# An antibody Fv against a bleomycin resistance protein

The starting design was an antibody Fv set against the helices, strands and loops of a bleomycin resistance protein from Bacteroidota. All structures and binding outcomes here were computed, and none was measured experimentally.

Target sequence: MLTAVNPKLPMRKAAITKRYYIEQLGFSLLSDYGKYLIFGKDEVEIHFFEFKDLDPHENYGQVYLRTDDIDGLYQSFLSSGVAIHPSAPLQTKPWGQREFSLLDPDYNLLTFGQAVV

Starting design: VH: DVQLQESGPSLVKPSQTLSLTCSVTGDSVSSQRWSWIRKFPGNRLEYMGYVAYDDDTGYNPSLKSRISITRDTSKNQYYLDLNSVTTEDTATYYCANHNLDYWGQGTLVTVSA VL: DIVLTQSPATLSVTPGNSVSLSCRASQSVLDLLHWYQQKSHESPRLLIKYSSERESGIPSRFRGRGRGTRFRLSINSVETEDFGMYFCQQSLEDILTFGGGTKLEIK

Backbone model:
């Protein structure tokens, strides 16, 4: 029986990822193995592995995060100075999801979504 | 569960290389980063550097031209080499894991003519 | 290049009283600040991680707080086994740094 799934995303420098996820996105650092980090927020975990030579423009790292209060989350991120992806502002999509996206420092794409009905 | 033990000479002459070994039990030297720290006679702690599972290293800039940290997976050990020592390198030397929650007992190294 | 400055250098206290130790960072270390105790002839022991999380087995009289550049370690009702050195340490950067330490001694 599978019990969980956690995204594993690349990072170029651990300190940069720590600053962004903790300071701007409000995550907590749960584990630090140097070349591997585990962050948590509410009930979700995101893992990071070091990839010093990553070209951010070739990074296809993505994660879809579900929330029960996307409008509150969006306002919280704006208040913290988080840059929202200019092509993915908070919108209701034709497939019944209210969504917005952002890029982290390594151009991993985080999409946040909530079902409208 | 994890135990670390420092070993090496307790006396080193100026201009020589200080060489220490950390023996790790209860975990693999390949499982994480492993660190060297020293405490000077005035109770000041200095982080010296680390070696990672892929032999990647990071060194305190104040030591960068003199320090080398290496590992041997077959012996489950990692090592400190500090070149060109002076009396100012007299300290208690500790090995520890990266998060510094497991420490060796420490070994005093005196640098004296 | 993150410098941690601890104050006071020495703190004298009568057992049963409470104390507070300060650590200031030269730049923000977020909540990635940890506290260690070192008694004579012992290795350092982790007390508090991530500014405020007590390590397993650490008495509740030890309490950490702070974020960014200013951090404090409080010890309520100091006991005789608490005397020794206390260090703060940051883990934002891969090259870790320690504060200069505060010696807690009997008054």
């Amino acid at each position: 029986m599978l019990t969980a799934v956690n995204p594993k995303l690349p990072m170029r420098k651990a300190a940069i990822t720590k600053r962004y996820y903790i300071e701007q996105l409000g995550f907590s650092l749960l584990s630090d193995y140097g070349k591997y980090l585990i962050f948590g927020k509410d009930e979700v975990e995101i893992h990071f592995f070091e990839f010093k030579d990553l070209d951010p423009h070739e990074n296809y790292g993505q994660v879809y995060l579900r929330t029960d209060d996307i409008d509150g989350l969006y306002q919280s991120f704006l208040s913290s100075g988080v840059a929202i992806h200019p092509s993915a502002p908070l919108q209701t999509k034709p497939w019944g999801q209210r969504e917005f996206s952002l890029l982290d420092p390594d151009y991993n794409l985080l999409t946040f979504g909530q079902a409208v009905v | 569960d994890v135990q670390l033990q420092e070993s090496g000479p307790s006396l080193v002459k100026p201009s020589q290389t200080l060489s220490l070994t950390c023996s790790v039990t209860g975990d693999s030297v390949s499982s994480q980063r492993w660190s060297w720290i020293r405490k000077f006679p005035g109770n000041r702690l200095e982080y010296m550097g680390y070696v990672a599972y892929d032999d990647d290293t990071g060194y305190n800039p104040s030591l960068k031209s003199r320090i080398s940290i290496t590992r041997d997976t077959s012996k489950n050990q990692y090592y400190l080499d500090l070149n060109s020592v002076t009396t100012e390198d007299t300290a208690t030397y500790y090995c520890a894991n990266h998060n510094l929650d497991y420490w060796g007992q420490g070994t005093l190294v005196t640098v004296s003519a | 290049d993150i410098v941690l400055t601890q104050s006071p250098a020495t703190l004298s206290v009568t057992p049963g009283n409470s104390v507070s130790l300060s650590c200031r960072a030269s730049q923000s270390v977020l909540d990635l600040l940890h506290w260690y105790q070192q008694k004579s002839h012992e290795s350092p022991r982790l007390l508090i991680k991530y500014s405020s999380e007590r390590e397993s087995g650490i008495p509740s009289r030890f309490r950490g707080r702070g974020r960014g550049t200013r951090f404090r370690l409080s010890i309520n009702s100091v006991e005789t086994e608490d005397f020794g050195m206390y260090f703060c340490q940051q883990s934002l950067e891969d090259i870790l740094t320690f504060g200069g330490g505060t010696k807690l001694e009997i008054k």

Numbering is sequential along each chain. Binder residues are labelled heavy or light, and all others belong to the target.

The heavy chain faced the target's loops. Heavy Arg33 lay against Gly34, heavy His98 against Tyr33 and heavy Tyr53 against Lys35. Heavy Asp54 and Asp56 formed salt bridges with Lys35, and the latter also paired with Lys52, close to the like-charged Glu50.

The light chain covered the helical surface. Light Leu30, Leu32 and Leu92 rested on a patch running from Ala15 to Glu23, with light Leu32 also reaching Leu29 on a strand. Light Gln27 hydrogen-bonded to Arg19, and light Ser91 and Leu92 made backbone hydrogen bonds to Lys18.

Each design was compared with the parent sequence, the best one up to that point.

## Heavy aspartate 56 to glutamate, light tyrosine 50 to glycine, light leucine 92 to lysine

Computed binding went down sharply, and the design had no reliable pose. Light Leu92, in CDR-L3, had covered Ala15, Lys18 and Arg19, so a lysine there may have been repelled. The longer heavy-chain acid or the loss of the peripheral tyrosine could also have contributed.

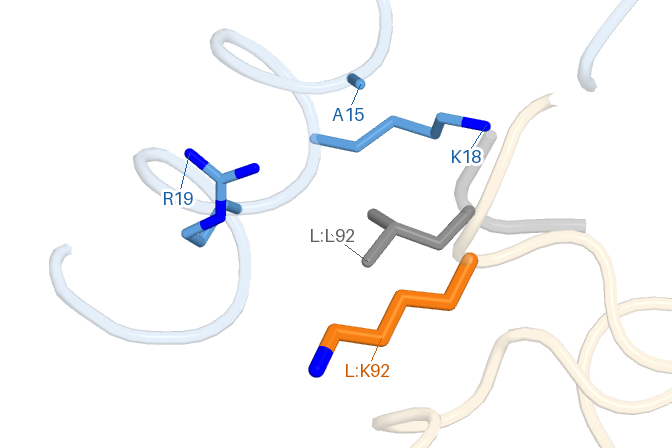
Light leucine 92 to lysine beside Ala15, Lys18 and Arg19, with the old side chain gray, the new one orange and target residues blue. Here and below, any dashes link polar atoms that lie close in one sampled model; the description keeps to bonds found in a majority of the models.

## Heavy arginine 33 to tyrosine, tyrosine 53 to aspartate and histidine 98 to asparagine

These changes left predicted binding essentially level, and none was kept. Heavy Tyr33 reached Lys35 as well as Gly34, while heavy Asp53 only grazed Lys35. Heavy Asn98 exchanged packing on the target's Tyr33 for a hydrogen bond to the Asp32 backbone. Gains and losses may have cancelled.

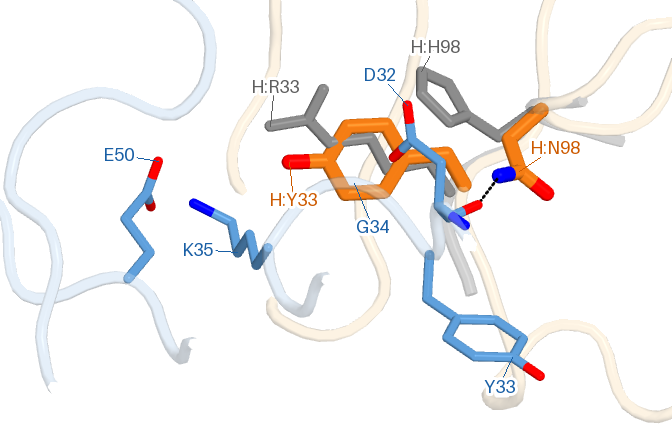
Heavy arginine 33 to tyrosine and histidine 98 to asparagine, with Asp32 through Lys35 and Glu50.

## Heavy aspartate 56 to tyrosine

This CDR-H2 change was predicted to weaken binding. The ring still lay against Lys35, but the salt bridges to Lys35 and Lys52 disappeared. Pairing with the lysines apparently mattered more than relieving repulsion from Glu50.

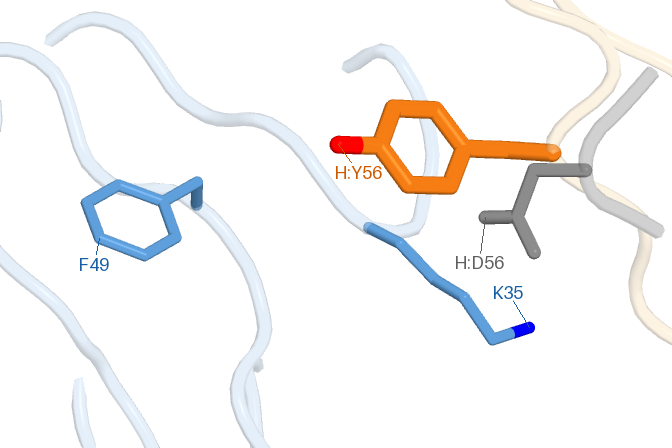
Heavy aspartate 56 to tyrosine near Lys35 and Phe49, with the old binder laid onto the new pose.

## Heavy alanine 52 to leucine, light serine 91 to arginine

The modelled interface deteriorated with this pair. Heavy Leu52 made fuller contact with Lys35, and light Arg91 kept the backbone bond to Lys18. However, heavy Arg33 lost its packing on Gly34 and heavy Asp54 its packing on Lys35, suggesting that added bulk displaced useful contacts.

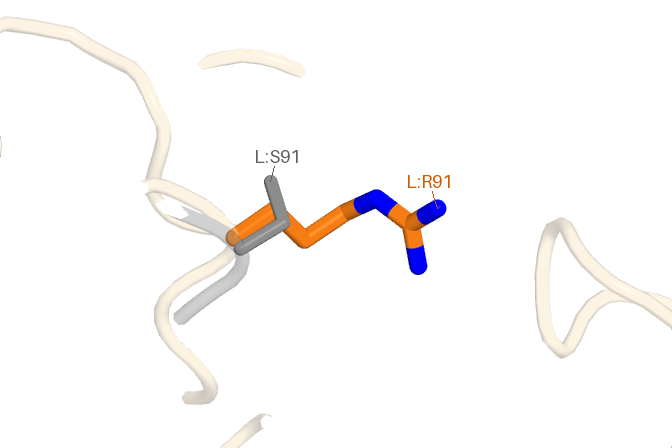
Light serine 91 to arginine, with no target residue near enough to draw.

## Heavy aspartate 54 to tryptophan, light leucine 30 to lysine and aspartate 31 to methionine

This design was far inferior by the score and could not be placed with confidence. It removed an acid paired with Lys35, put a positive charge near Arg19 and replaced an aspartate that skimmed Ile22. The first two changes were plausible causes, though neither was tested alone.

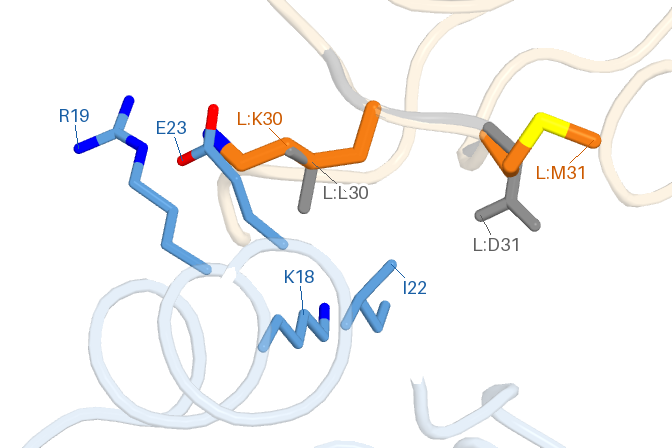
Light leucine 30 to lysine and aspartate 31 to methionine, laid onto the earlier pose beside Lys18, Arg19, Ile22 and Glu23.

## Heavy arginine 33 to glutamine

Computed binding went up, and this design became the parent sequence. Where the CDR-H1 arginine had pressed on Gly34, glutamine only brushed the target's Tyr33, Gly34 and Lys35, and heavy His98 gained contact with Gly34. A shorter, neutral side chain may have made room for the histidine while removing positive charge near Lys35.

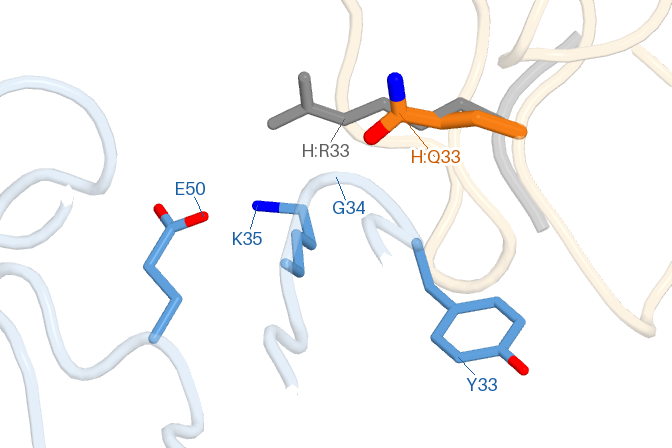
Heavy arginine 33 to glutamine, with Tyr33, Gly34, Lys35 and Glu50.

## Light leucine 32 to phenylalanine and serine 91 to threonine

Together these changes were predicted to weaken binding. Light Phe32 still met Lys18, Ile22 and Leu29, and light Thr91 kept its backbone bond to Lys18. The losses came in the heavy chain, where Asp56 no longer packed against the target's Lys35, nor His98 against Gly34. The larger side chains may have shifted the whole Fv.

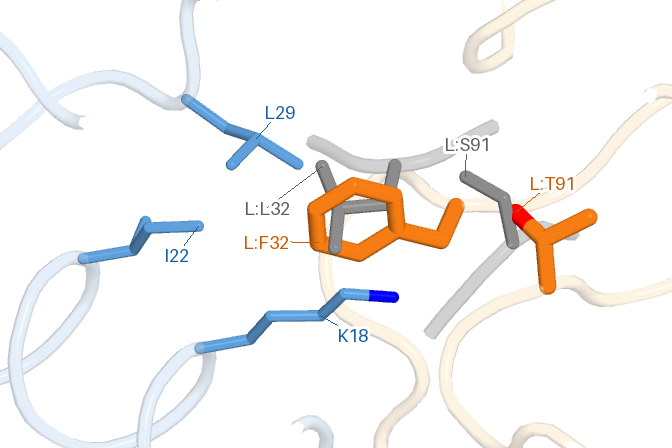
Light leucine 32 to phenylalanine and serine 91 to threonine, with Lys18, Ile22 and Leu29.

## Heavy glutamine 33 to serine

Serine was inferior to glutamine by the score. It replaced glancing contacts along the target loop with a hydrogen bond to the Tyr33 backbone, so the contacts did not explain the decline.

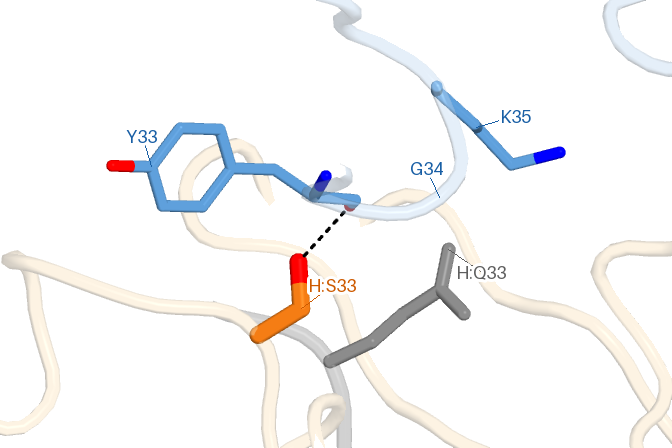
Heavy glutamine 33 to serine, with Tyr33, Gly34 and Lys35.

## Light leucine 30 to valine and leucine 96 to tyrosine

The modelled interface improved, and both changes entered the parent sequence. Light Val30, in CDR-L1, stayed on Ile22 and Glu23 but no longer reached Arg19, and light Leu92 lost its backbone bond to Lys18. Neither residue at light position 96 touched the target consistently. The contacts offered no clear reason for the gain.

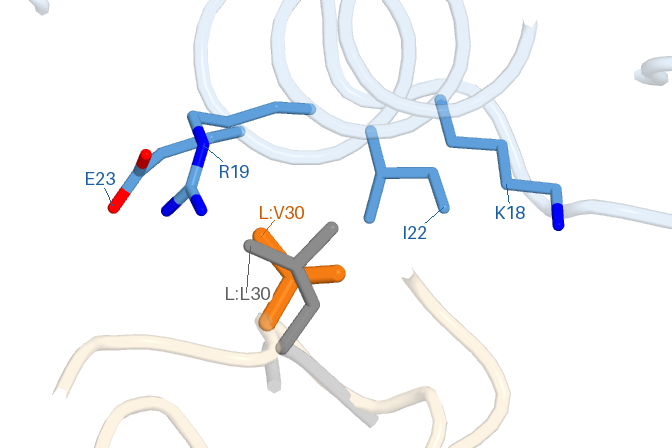
Light leucine 30 to valine, with Lys18, Arg19, Ile22 and Glu23.

## Heavy aspartate 56 to leucine, light leucine 92 to arginine

Predicted binding fell steeply, leaving no dependable pose. One change removed the acid bridging Lys35 and Lys52, and the other put a positive charge where leucine had lain against Lys18 and Arg19. Both probably suited these basic surfaces poorly.

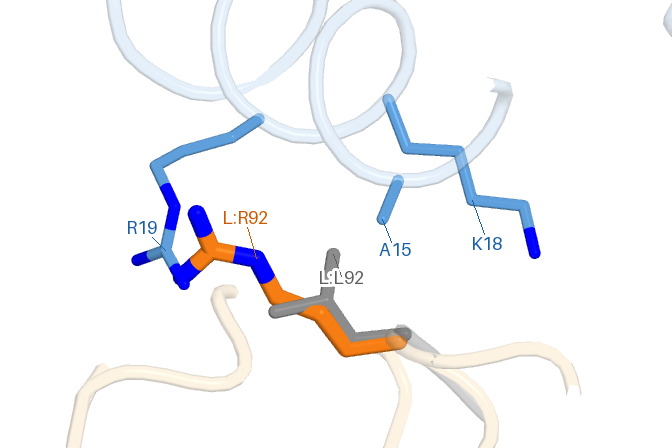
Light leucine 92 to arginine, laid onto the earlier pose beside Ala15, Lys18 and Arg19.

## Heavy tyrosine 53 to valine and aspartate 55 to glycine, light valine 30 to proline

This combination was predicted to strengthen binding and became the parent sequence. Heavy Val53 gave up the tyrosine's contact with Lys35, and heavy position 55 still made no lasting contact. Light Pro30 remained on Ile22 and Glu23, while light Ser28 gained a hydrogen bond to Glu23. Proline may have steadied CDR-L1, although its effect was not isolated.

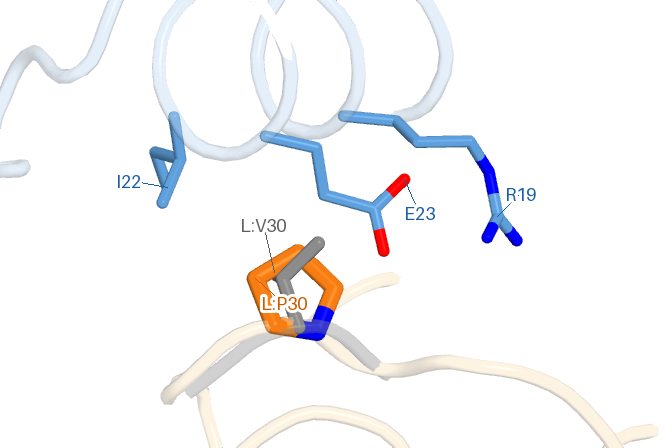
Light valine 30 to proline, with Arg19, Ile22 and Glu23.

## Light leucine 32 to arginine

Computed binding went down heavily, with no trustworthy pose. This CDR-L1 leucine had nestled among Lys18, Ile22 and Leu29. Arginine probably fitted badly, bringing a long, charged side chain into a largely nonpolar spot next to a lysine.

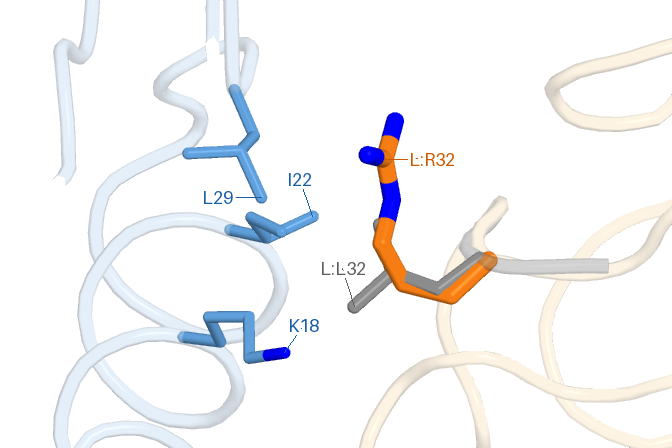
Light leucine 32 to arginine, with Lys18, Ile22 and Leu29.

## Heavy aspartate 56 to threonine, light leucine 32 to tyrosine and tyrosine 50 to alanine

The modelled interface deteriorated severely, and the placement became uncertain. Threonine could not form salt bridges with Lys35 and Lys52, and light Tyr32 may have crowded Ile22 and Leu29. Light Tyr50 had only skirted Leu29 and Asp32. The separate effects could not be resolved.

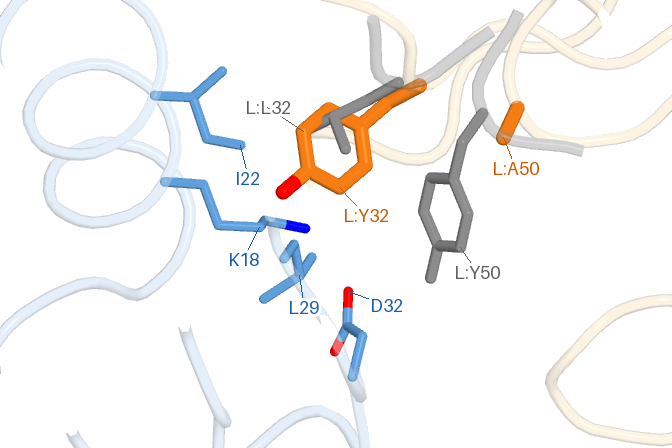
Light leucine 32 to tyrosine and tyrosine 50 to alanine, with Lys18, Ile22, Leu29 and Asp32.

## Heavy glutamine 33 to phenylalanine

Phenylalanine lowered computed binding. Its ring lay against Gly34 and Lys35, but heavy Ala52 and Asp56 lost their packing on Lys35, as did heavy His98 on Asp32. The ring seemed to gain contact at its neighbours' expense.

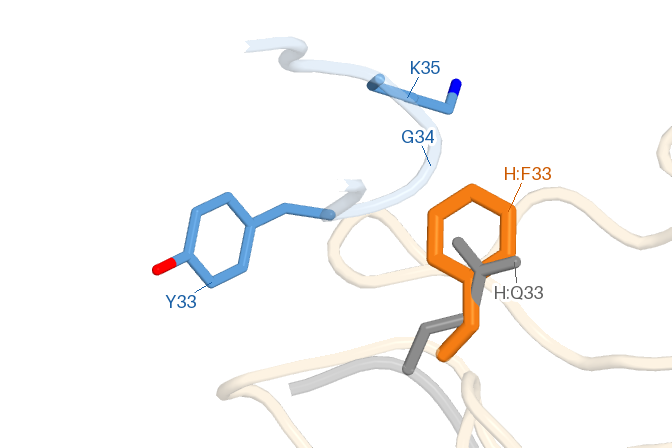
Heavy glutamine 33 to phenylalanine, with Tyr33, Gly34 and Lys35.

## Heavy aspartate 56 to leucine and asparagine 99 to lysine, light leucine 32 to isoleucine

This design scored far below the parent sequence and yielded no credible pose. It removed the acid serving Lys35 and Lys52, replaced the CDR-H3 asparagine bonded to the Asp32 backbone, and altered the branching against Ile22 and Leu29. Isoleucine could not be judged on its own.

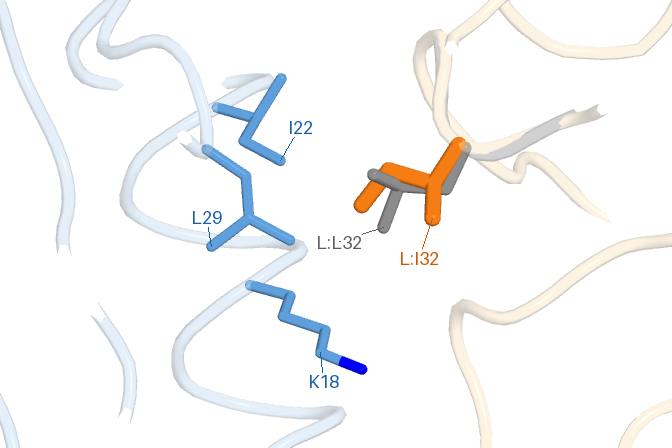
Light leucine 32 to isoleucine, laid onto the earlier pose beside Lys18, Ile22 and Leu29.

## Light leucine 32 to tryptophan

Tryptophan was predicted to weaken binding greatly, and no convincing pose emerged. The indole was probably too large for the space leucine had filled among Lys18, Ile22 and Leu29, suggesting that shape mattered as well as hydrophobicity.

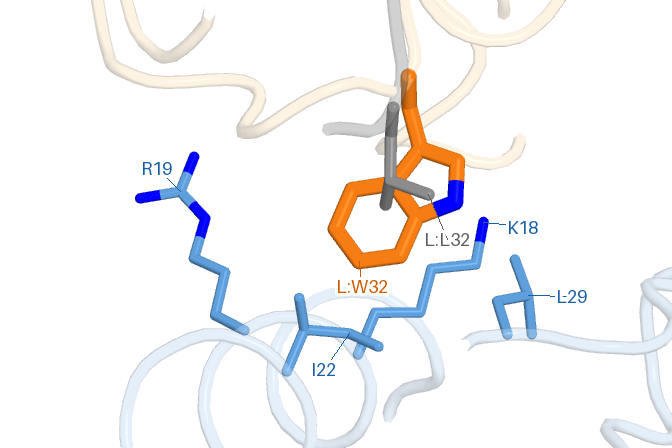
Light leucine 32 to tryptophan, with Lys18, Arg19, Ile22 and Leu29.

## What the predictions favored

The best design carried heavy Gln33, Val53 and Gly55 with light Pro30 and Tyr96. It was far superior to the start by the score, and its interface was modelled with confidence.

Final design: VH: DVQLQESGPSLVKPSQTLSLTCSVTGDSVSSQQWSWIRKFPGNRLEYMGYVAVDGDTGYNPSLKSRISITRDTSKNQYYLDLNSVTTEDTATYYCANHNLDYWGQGTLVTVSA VL: DIVLTQSPATLSVTPGNSVSLSCRASQSVPDLLHWYQQKSHESPRLLIKYSSERESGIPSRFRGRGRGTRFRLSINSVETEDFGMYFCQQSLEDIYTFGGGTKLEIK

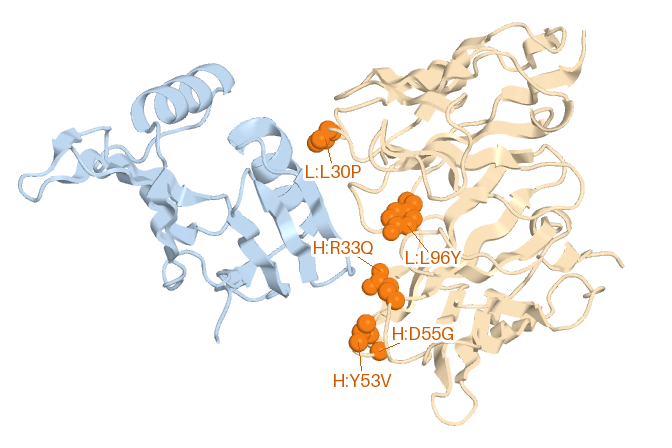
The final complex, with the target pale blue, the binder pale orange and side chains that differ from the start as orange spheres.

At the target's loops, the predictions favored aspartates at heavy positions 54 and 56, both pairing with Lys35 and the latter also with Lys52. Every design replacing either fared worse, though only heavy position 56 was tested alone. Heavy His98 and Asn99 supplied hydrogen bonds to Asp32 and Gly34. At heavy position 33, the medium-sized, neutral glutamine outperformed arginine, serine and phenylalanine.

On the helical side, the predictions favored leucines at light positions 32 and 92, and a compact nonpolar residue at light position 30 against Ile22 and Glu23. Hydrogen bonds surrounded this packing: light Ser91 and Leu92 to Lys18, light Gln27 and Ser28 to Arg19, light Ser28 to Glu23, and the light framework's Arg67 to the Ile22 backbone.

The changes to avoid, by these predictions, were loss of the acids facing Lys35, aromatic bulk or arginine at light position 32 and, on the weaker evidence of combined changes, new positive charge facing Lys18 and Arg19.